The target is a bacterial protein containing an antitoxin SocA-like Panacea domain. Its binding site brings together helices, strands and loops, and we approach it with a helical minibinder of 74 residues.

Target sequence: MIVPVDKIKAILLYISNNTNTKYLGKIKLMKLFYFLDFEYVKNYGIPVTFDTYYHLEKGPIPSYIMNLVNDINDDGQNEMLIDTVKFCKPPGTKRMVQTLPVRQFTKKDEEILLESELKILKDVCKRFYNTKTDEIVEISHKEAPWLETKDFQPIPYSLAGKMKNSKFTEEEIKISVNITS

Starting binder: MIDELIERQRELGAPERMLNRLREYYDEGDLDMLEIQFLYILIYLKADYKRKTGKDFPQEIVDELIKMYKEVVS

Predicted starting complex, target first:
């Protein structure tokens, strides 16, 4: 159901190269995926990643992608993402891990995404470039996908239809996501 | 409270590896990862129950586990 990992990697690489990594901990990273997917649904009727989002206190979280970024081996390395991003805890910090790109986003990476997907991704990264984690979490708390779901429950993409300026109704999104799943 | 939650999850079939990770996050005071690990255990339990029985995991048990979790973090 979820897209191939190479697509997730391209998105991770874009985000880490195009947002202020000072603020790019894992929670903010997950919110950027949320905005990418749900903004894409608002405009195109289907998501980008097809991950399953869950309602948590820190806002919507993509379950597979969060598991991917937390998959640390015995040496403390994320082997799946070693060619994409590095998760570093600055000395003397307690909570904040920074997501750092290991390389630049190139034309080859760009070819993995549809032009429409890249456009929304660019808009999301531009919008939240300097947004702190607690700020982006608070923004997500005010949106229908979070407001209309309960703790620890999945958040259907159809709730993008209740978001401001959605081009699609909940029913239209439910149908389009079901067909493309 | 954490012990009661863990024992209930074990009774429901949660793997020891997942339960050990939950306790580790609790002991470290990492509430963000504790919440995420609790979610993973819920996802596992629902999927395992569906695979074994063909039926949806009972919502009343989900509600029970969530209530226990909230007592742990309150």
């Amino acid at each position: 159901m979820i897209v191939p990992v190479d697509k997730i990697k391209a998105i991770l690489l874009y985000i880490s190269n195009n947002t202020n990594t000072k603020y790019l901990g894992k929670i903010k990273l997950m919110k950027l995926f949320y905005f990418l997917d749900f903004e894409y649904v608002k405009n195109y009727g289907i998501p980008v990643t097809f991950d399953t989002y869950y309602h948590l206190e820190k806002g919507p979280i993509p379950s597979y992608i969060m598991n991917l970024v937390n998959d640390i081996n015995d040496d403390g390395q994320n082997e799946m993402l070693i060619d994409t991003v590095k998760f570093c805890k600055p000395p003397g910090t307690k909570r904040m891990v920074q997501t750092l790109p290991v390389r630049q986003f190139t034309k080859k990476d760009e070819e993995i995404l549809l032009e429409s997907e890249l456009k929304i991704l660019k808009d999301v990264c531009k919008r939240f470039y300097n947004t702190k984690t607690d700020e982006i979490v608070e923004i997500s708390h005010k949106e229908a996908p979070w407001l209309e779901t309960k703790d620890f429950q999945p958040i259907p993409y159809s709730l993008a239809g209740k978001m401001k300026n959605s081009k699609f109704t909940e029913e239209e999104i439910k149908i389009s996501v079901n067909i493309t799943s | 409270m954490i012990d009661e939650l863990i024992e209930r999850q074990r009774e429901l079939g949660a793997p020891e590896r997942m339960l050990n990770r939950l306790r580790e996050y609790y002991d470290e005071g990492d509430l963000d990862m504790l919440e995420i690990q609790f979610l993973y255990i819920l996802i596992y339990l629902k999927a395992d129950y569906k695979r074994k029985t063909g039926k949806d995991f009972p919502q009343e048990i989900v509600d029970e586990l969530i209530k226990m979790y909230k007592e742990v973090v309150s």

On the target, exposed Y54, L56, M66 and F152 are bordered by charged and polar residues, including K26, E57, K58, N67, N70 and D151. The binder lays its third helix across this surface, with its fourth beside target F152 and D151. All structures and outcomes here are computed, and none has been checked by experiment. Each candidate is compared with the parent sequence, the best design up to that point.

## Candidate 1: Q59->H

Between the parent sequence and the Q59->H variant, neither is predicted to be the better binder. Position 59 lies on the binder's fourth helix, where neither glutamine nor histidine keeps steady contact with the target. The parent stays.

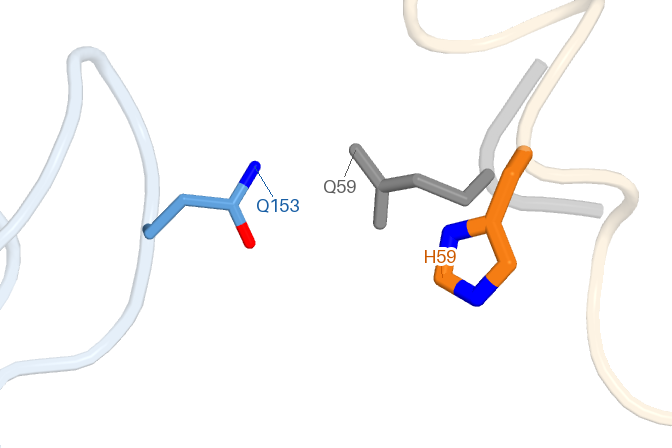
Q59->H near target Q153, with the old side chain gray, the new one orange and the target blue. Throughout, dashed lines are the polar contacts of just the one model drawn; some don't hold up in repeat predictions, and the text doesn't count them.

## Candidate 2: D32->E, M33->N, K50->V

Together, D32->E, M33->N and K50->V weaken predicted binding. All lie on the third helix. Binder E32 rests against target K58 as the aspartate did, N33 grazes target N70 as the methionine did, and position 50 stays clear of the interface. Binder K70 even adds contact with target D151. These contacts don't explain the decline, and the swaps are dropped.

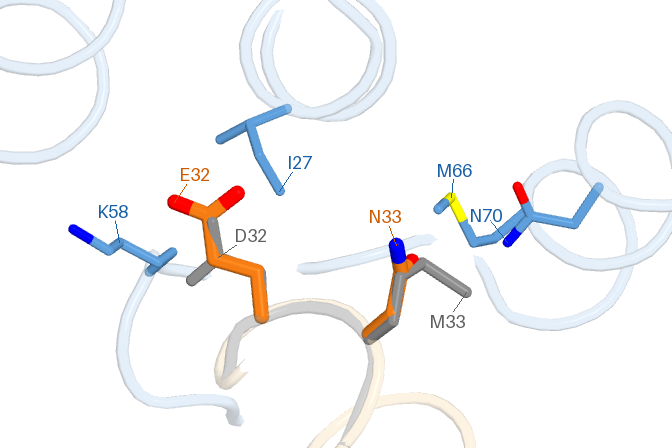
D32->E and M33->N with target I27, K58, M66 and N70.

## Candidate 3: E35->F, K46->D

Set E35->F with K46->D against the parent sequence, and the predicted advantage goes to the parent by a wide margin. Binder E35 lies against target L56, E57 and F152 and hydrogen-bonds to the E57 backbone, while K46 has no steady partner. The variant cannot be placed with confidence. Phenylalanine cannot make that hydrogen bond, a plausible cost, though the charge reversal at 46 could also contribute.

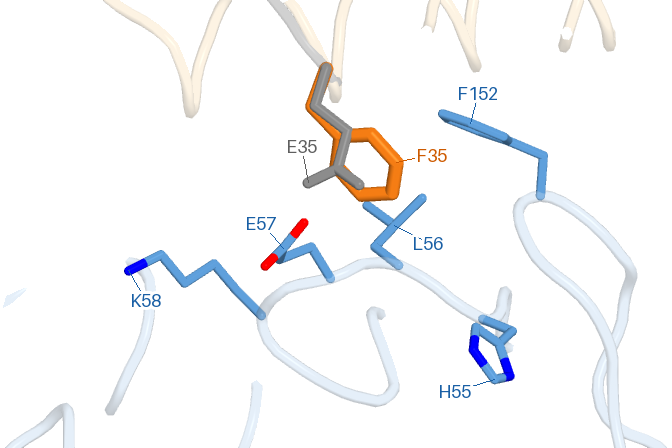
E35->F, laid onto the earlier pose, with target H55, L56, E57, K58 and F152.

## Candidate 4: M33->I, I36->S, Y69->M

With M33->I, I36->S and Y69->M, the binder is expected to hold the target far less tightly. Binder I33 sits more closely against target N70, and R21 gains a hydrogen bond to the backbone of target I72. But S36 offers target M66 a small polar group in place of isoleucine, M69 only brushes target F152 where tyrosine lay against it, and binder Y40 loses its bond to the target N67 backbone. Poorer hydrophobic cover is a likely cause, and the parent stands.

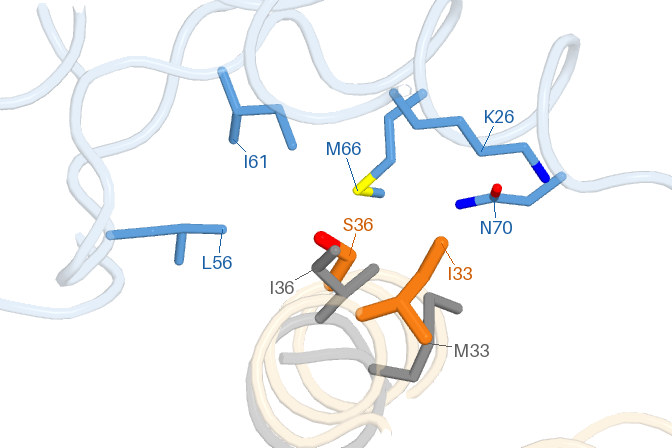
I36->S and M33->I with target K26, L56, I61, M66 and N70.

## Candidate 5: M33->E

The M33->E variant's predicted affinity is higher than the parent's. Methionine only grazed target N70, whereas glutamate hydrogen-bonds to it and forms a salt bridge with target K26. This polar edge of the site seems to suit an acid long enough to reach the lysine. The variant becomes the parent sequence.

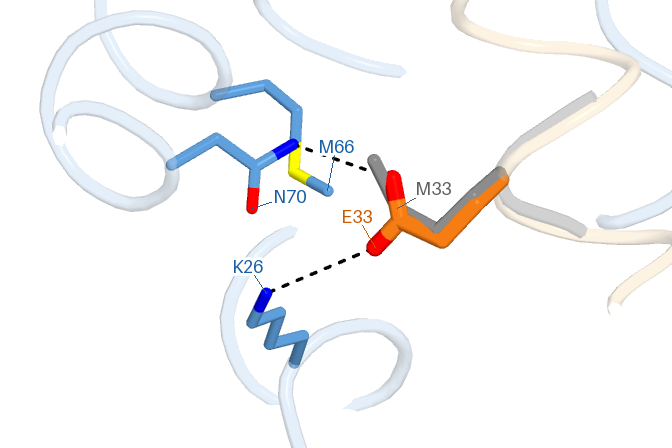
M33->E with target K26, M66 and N70.

## Candidate 6: L39->P

The computed effect of L39->P on binding is strongly negative. Binder L39, in the third helix, nestles among target Y54, L56 and F152. With proline the binder shifts, and position 39 meets target M66 instead. Binder E35 leaves F152 for target K58, and E28 finds a salt bridge with target K89. Proline removes leucine's hydrophobic reach and a helical backbone hydrogen bond, and either loss could unseat the helix. We keep leucine.

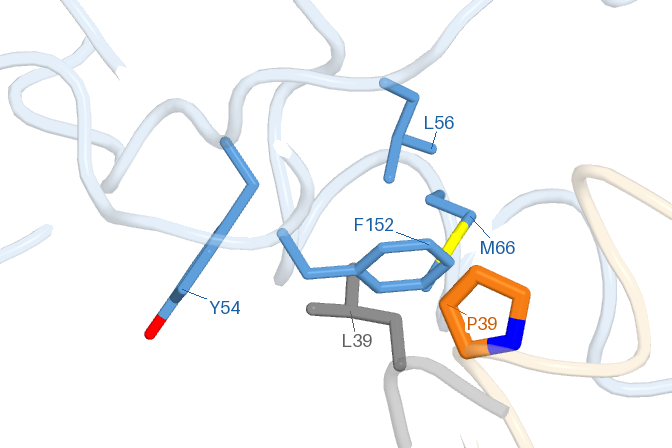
L39->P with target Y54, L56, M66 and F152.

## Candidate 7: I43->M

Of the parent sequence and the I43->M variant, the parent is the better binder in the prediction. Isoleucine, further along the third helix, leans on target Y54. Methionine turns to target S63 instead, while binder Y40 picks up contact with target M66. A compact, branched side chain probably holds the Y54 ring better than a long, flexible one, so I43 stays.

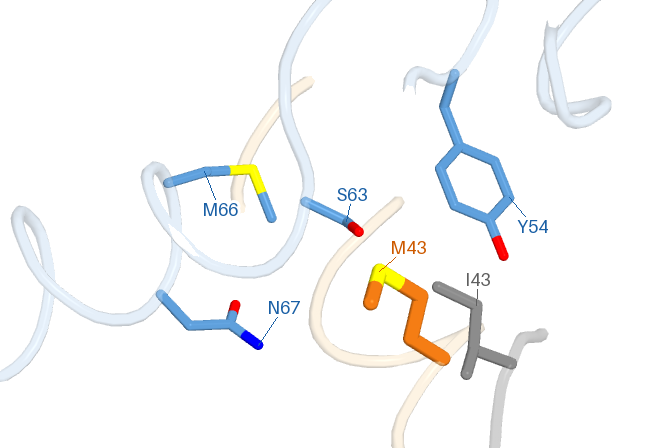
I43->M with target Y54, S63, M66 and N67.

## Candidate 8: R23->K, R51->K

R23->K and R51->K together strengthen predicted binding. These positions, on the second and third helices, keep their positive charge and have no steady target contact before or after. Elsewhere, binder Y40 now lies against target M66 and hydrogen-bonds to its backbone. That may account for the gain, though the contacts don't show how the swaps bring it about. Both are carried forward.

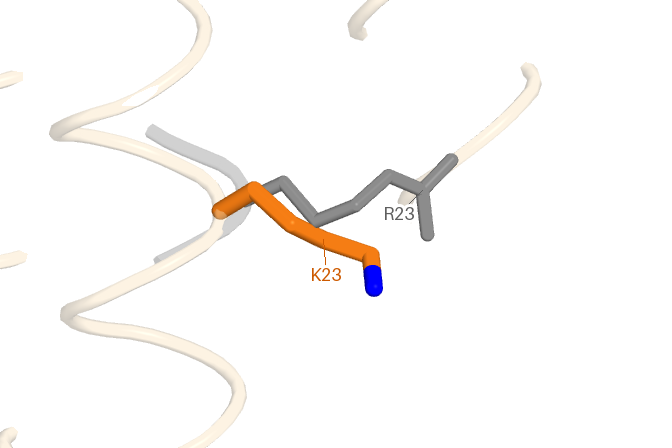
R23->K, with no target residue near enough to draw.

## Candidate 9: E35->Q, L39->Y

Comparing E35->Q plus L39->Y with the parent sequence gives the parent a large predicted advantage. The variant has no reliable placement on the target. Glutamine should relieve the like-charge approach of binder E35 to target E57 and can still hydrogen-bond. Suspicion therefore falls on tyrosine, which may be too bulky for leucine's place among target Y54, L56 and F152, but the pair doesn't separate the causes. Neither swap is kept.

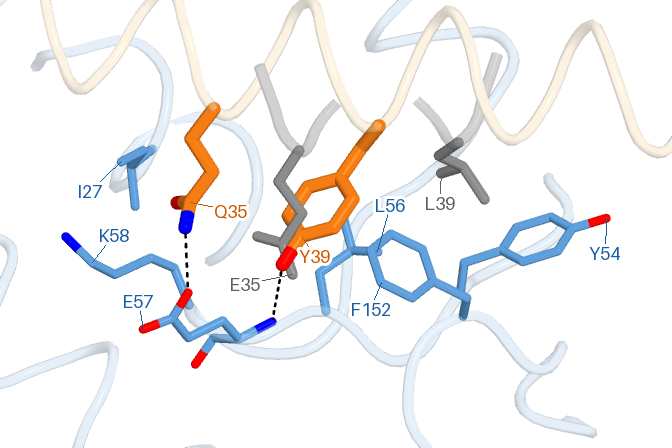
E35->Q and L39->Y with target I27, Y54, L56, E57, K58 and F152.

## Candidate 10: E35->S, I36->F, I66->V

With E35->S, I36->F and I66->V, the binder is expected to bind about as before. Serine keeps target F152 but gives up L56 and E57, losing both the backbone bond and the nearby like charge. Binder F36 retains isoleucine's contacts with target I61 and M66 and extends to I27 and L56. Binder V66 still meets F152, though L42 no longer does. Gains and losses may cancel, so glutamate at 35 is evidently not indispensable. The parent is retained.

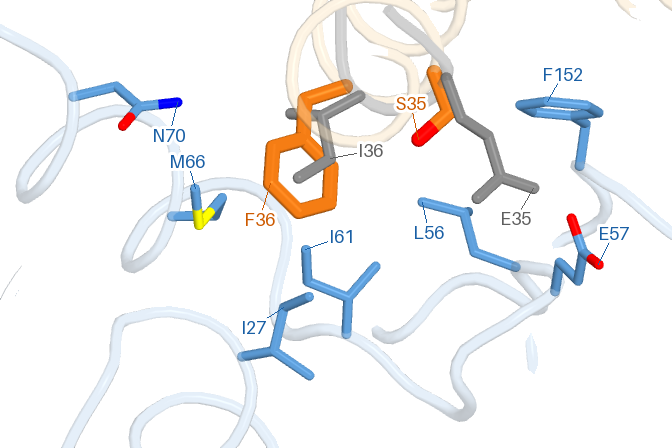
I36->F and E35->S with target I27, L56, E57, I61, M66, N70 and F152.

## Candidate 11: Q37->M

The Q37->M variant's modelled affinity is lower than the parent's. Neither side chain contacts the target steadily, but binder E33, one helical turn away, loses its salt bridge to target K26. Glutamine may help position that glutamate. We keep Q37.

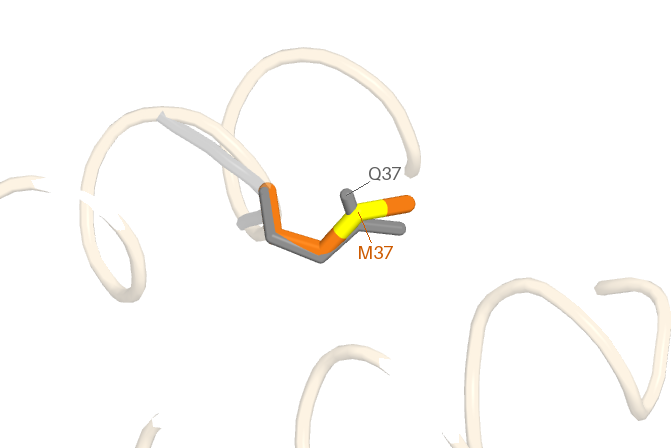
Q37->M, with no target residue close enough to show.

## Candidate 12: E33->N, L42->I, I43->P

The predicted effect of E33->N, L42->I and I43->P is strongly negative. In the parent, binder E33 engages target K26 and N70, L42 touches F152, and I43 touches Y54. The variant finds no trustworthy pose. Asparagine cannot form the salt bridge and proline probably distorts the third helix, but the blame can't be apportioned. All are discarded.

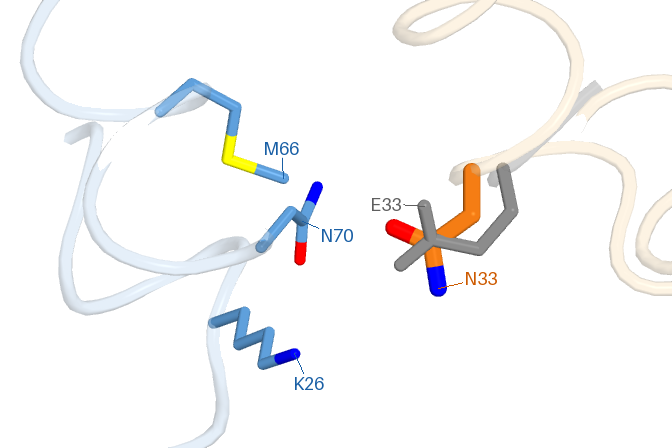
E33->N with target K26, M66 and N70.

## Candidate 13: Y40->E, I43->V, V73->I

Between the parent sequence and the variant with Y40->E, I43->V and V73->I, the variant is the better predicted binder. Binder Y40 lay against target M66 and N67 and bonded to their backbones; E40 instead touches and hydrogen-bonds to target N70, whose amide is a natural partner for a carboxylate. Binder V43, still compact and branched, keeps target Y54. I73 on the fourth helix stays off the target, as valine did, and binder L42 lets go of target F152. No single swap can take the credit, and all enter the parent sequence.

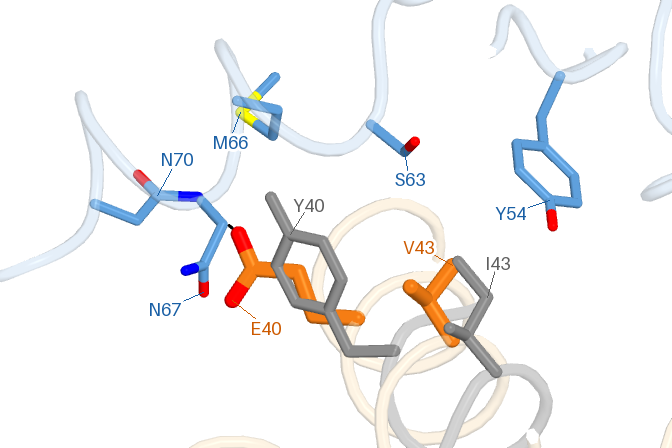
Y40->E and I43->V with target Y54, S63, M66, N67 and N70.

## Candidate 14: E33->D, Y69->I, K70->Y

E33->D, Y69->I and K70->Y greatly weaken predicted binding. Aspartate keeps the charge but loses target K26, presumably because it is too short. On the fourth helix, binder I69 still meets target F152, though without an aromatic ring, and Y70 replaces lysine's salt bridge to target D151 with a hydrogen bond. The lost charge pairs are a likely cause, and the parent stays.

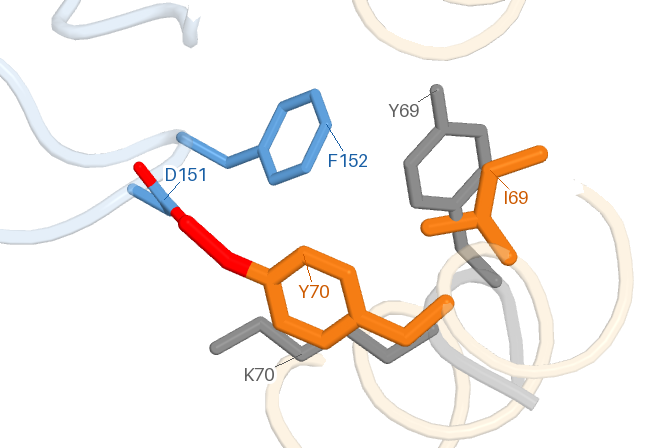
K70->Y and Y69->I with target D151 and F152.

## Candidate 15: E35->F, F38->M, K70->H

Against E35->F, F38->M and K70->H, the parent sequence has a large computed advantage. The binder shifts, with F35 leaving target L56 and E57 to lie against Y54 and F152. Binder M38 loses phenylalanine's contact with F152, and H70 abandons target D151, only skimming F152 and Q153. Binder D32 trades target I27 and its K58 salt bridge for L56 and the E57 backbone, while L31 reaches F152. The new contacts apparently cannot replace the old, and the swaps are dropped.

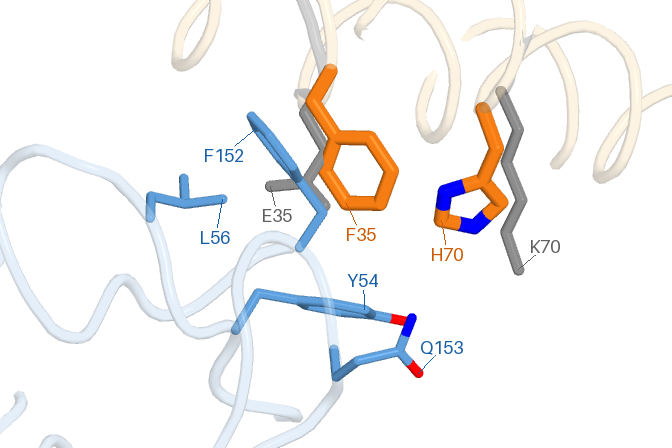
E35->F and K70->H, with the old binder laid onto the new pose, beside target Y54, L56, F152 and Q153.

## The resulting design

The best design overall is candidate 13, which carries R23->K, M33->E, Y40->E, I43->V, R51->K and V73->I. It has a confidently modelled interface and is predicted to bind far better than the start.

Final binder: MIDELIERQRELGAPERMLNRLKEYYDEGDLDELEIQFLEILVYLKADYKKKTGKDFPQEIVDELIKMYKEVIS

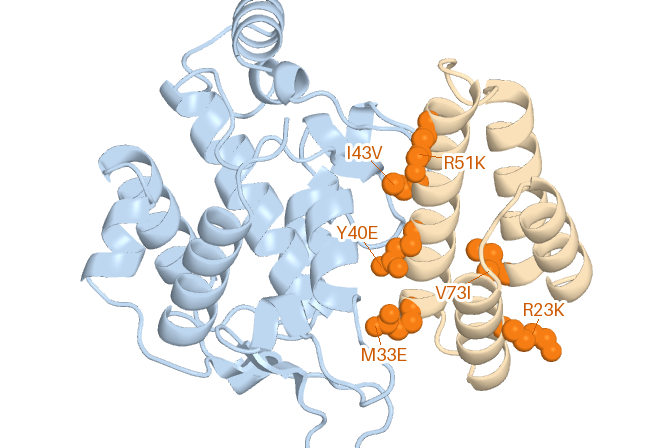
The whole final complex, with the target pale blue, the binder pale orange and the side chains that differ from the start as orange spheres.

The predictions favor a hydrophobic center on an unbroken third helix. Binder L39 fits among target Y54, L56 and F152, a branched valine or isoleucine at 43 meets Y54, and a substantial hydrophobe at 36 covers I61 and M66. Binder F38, I66 and Y69 surround target F152, and designs that removed either aromatic ring fared poorly, though always with other swaps present.

Around that center they favor complementary charges with enough reach: binder D32 for target K58, E33 for K26, and K70 for D151. Glutamate at 33 has the clearest support, since it helped on its own. Binder E40 bonds to target N70 and E35 to the E57 backbone, although serine at 35 is tolerated in a variant that also carries F36 and V66.

They argue against proline in the third helix and methionine at 37 or 43. Less certainly, because these came with other swaps, they also disfavor aromatic rings at 35 or 39, serine at 36, shorter side chains at 33 and the loss of lysine at 70.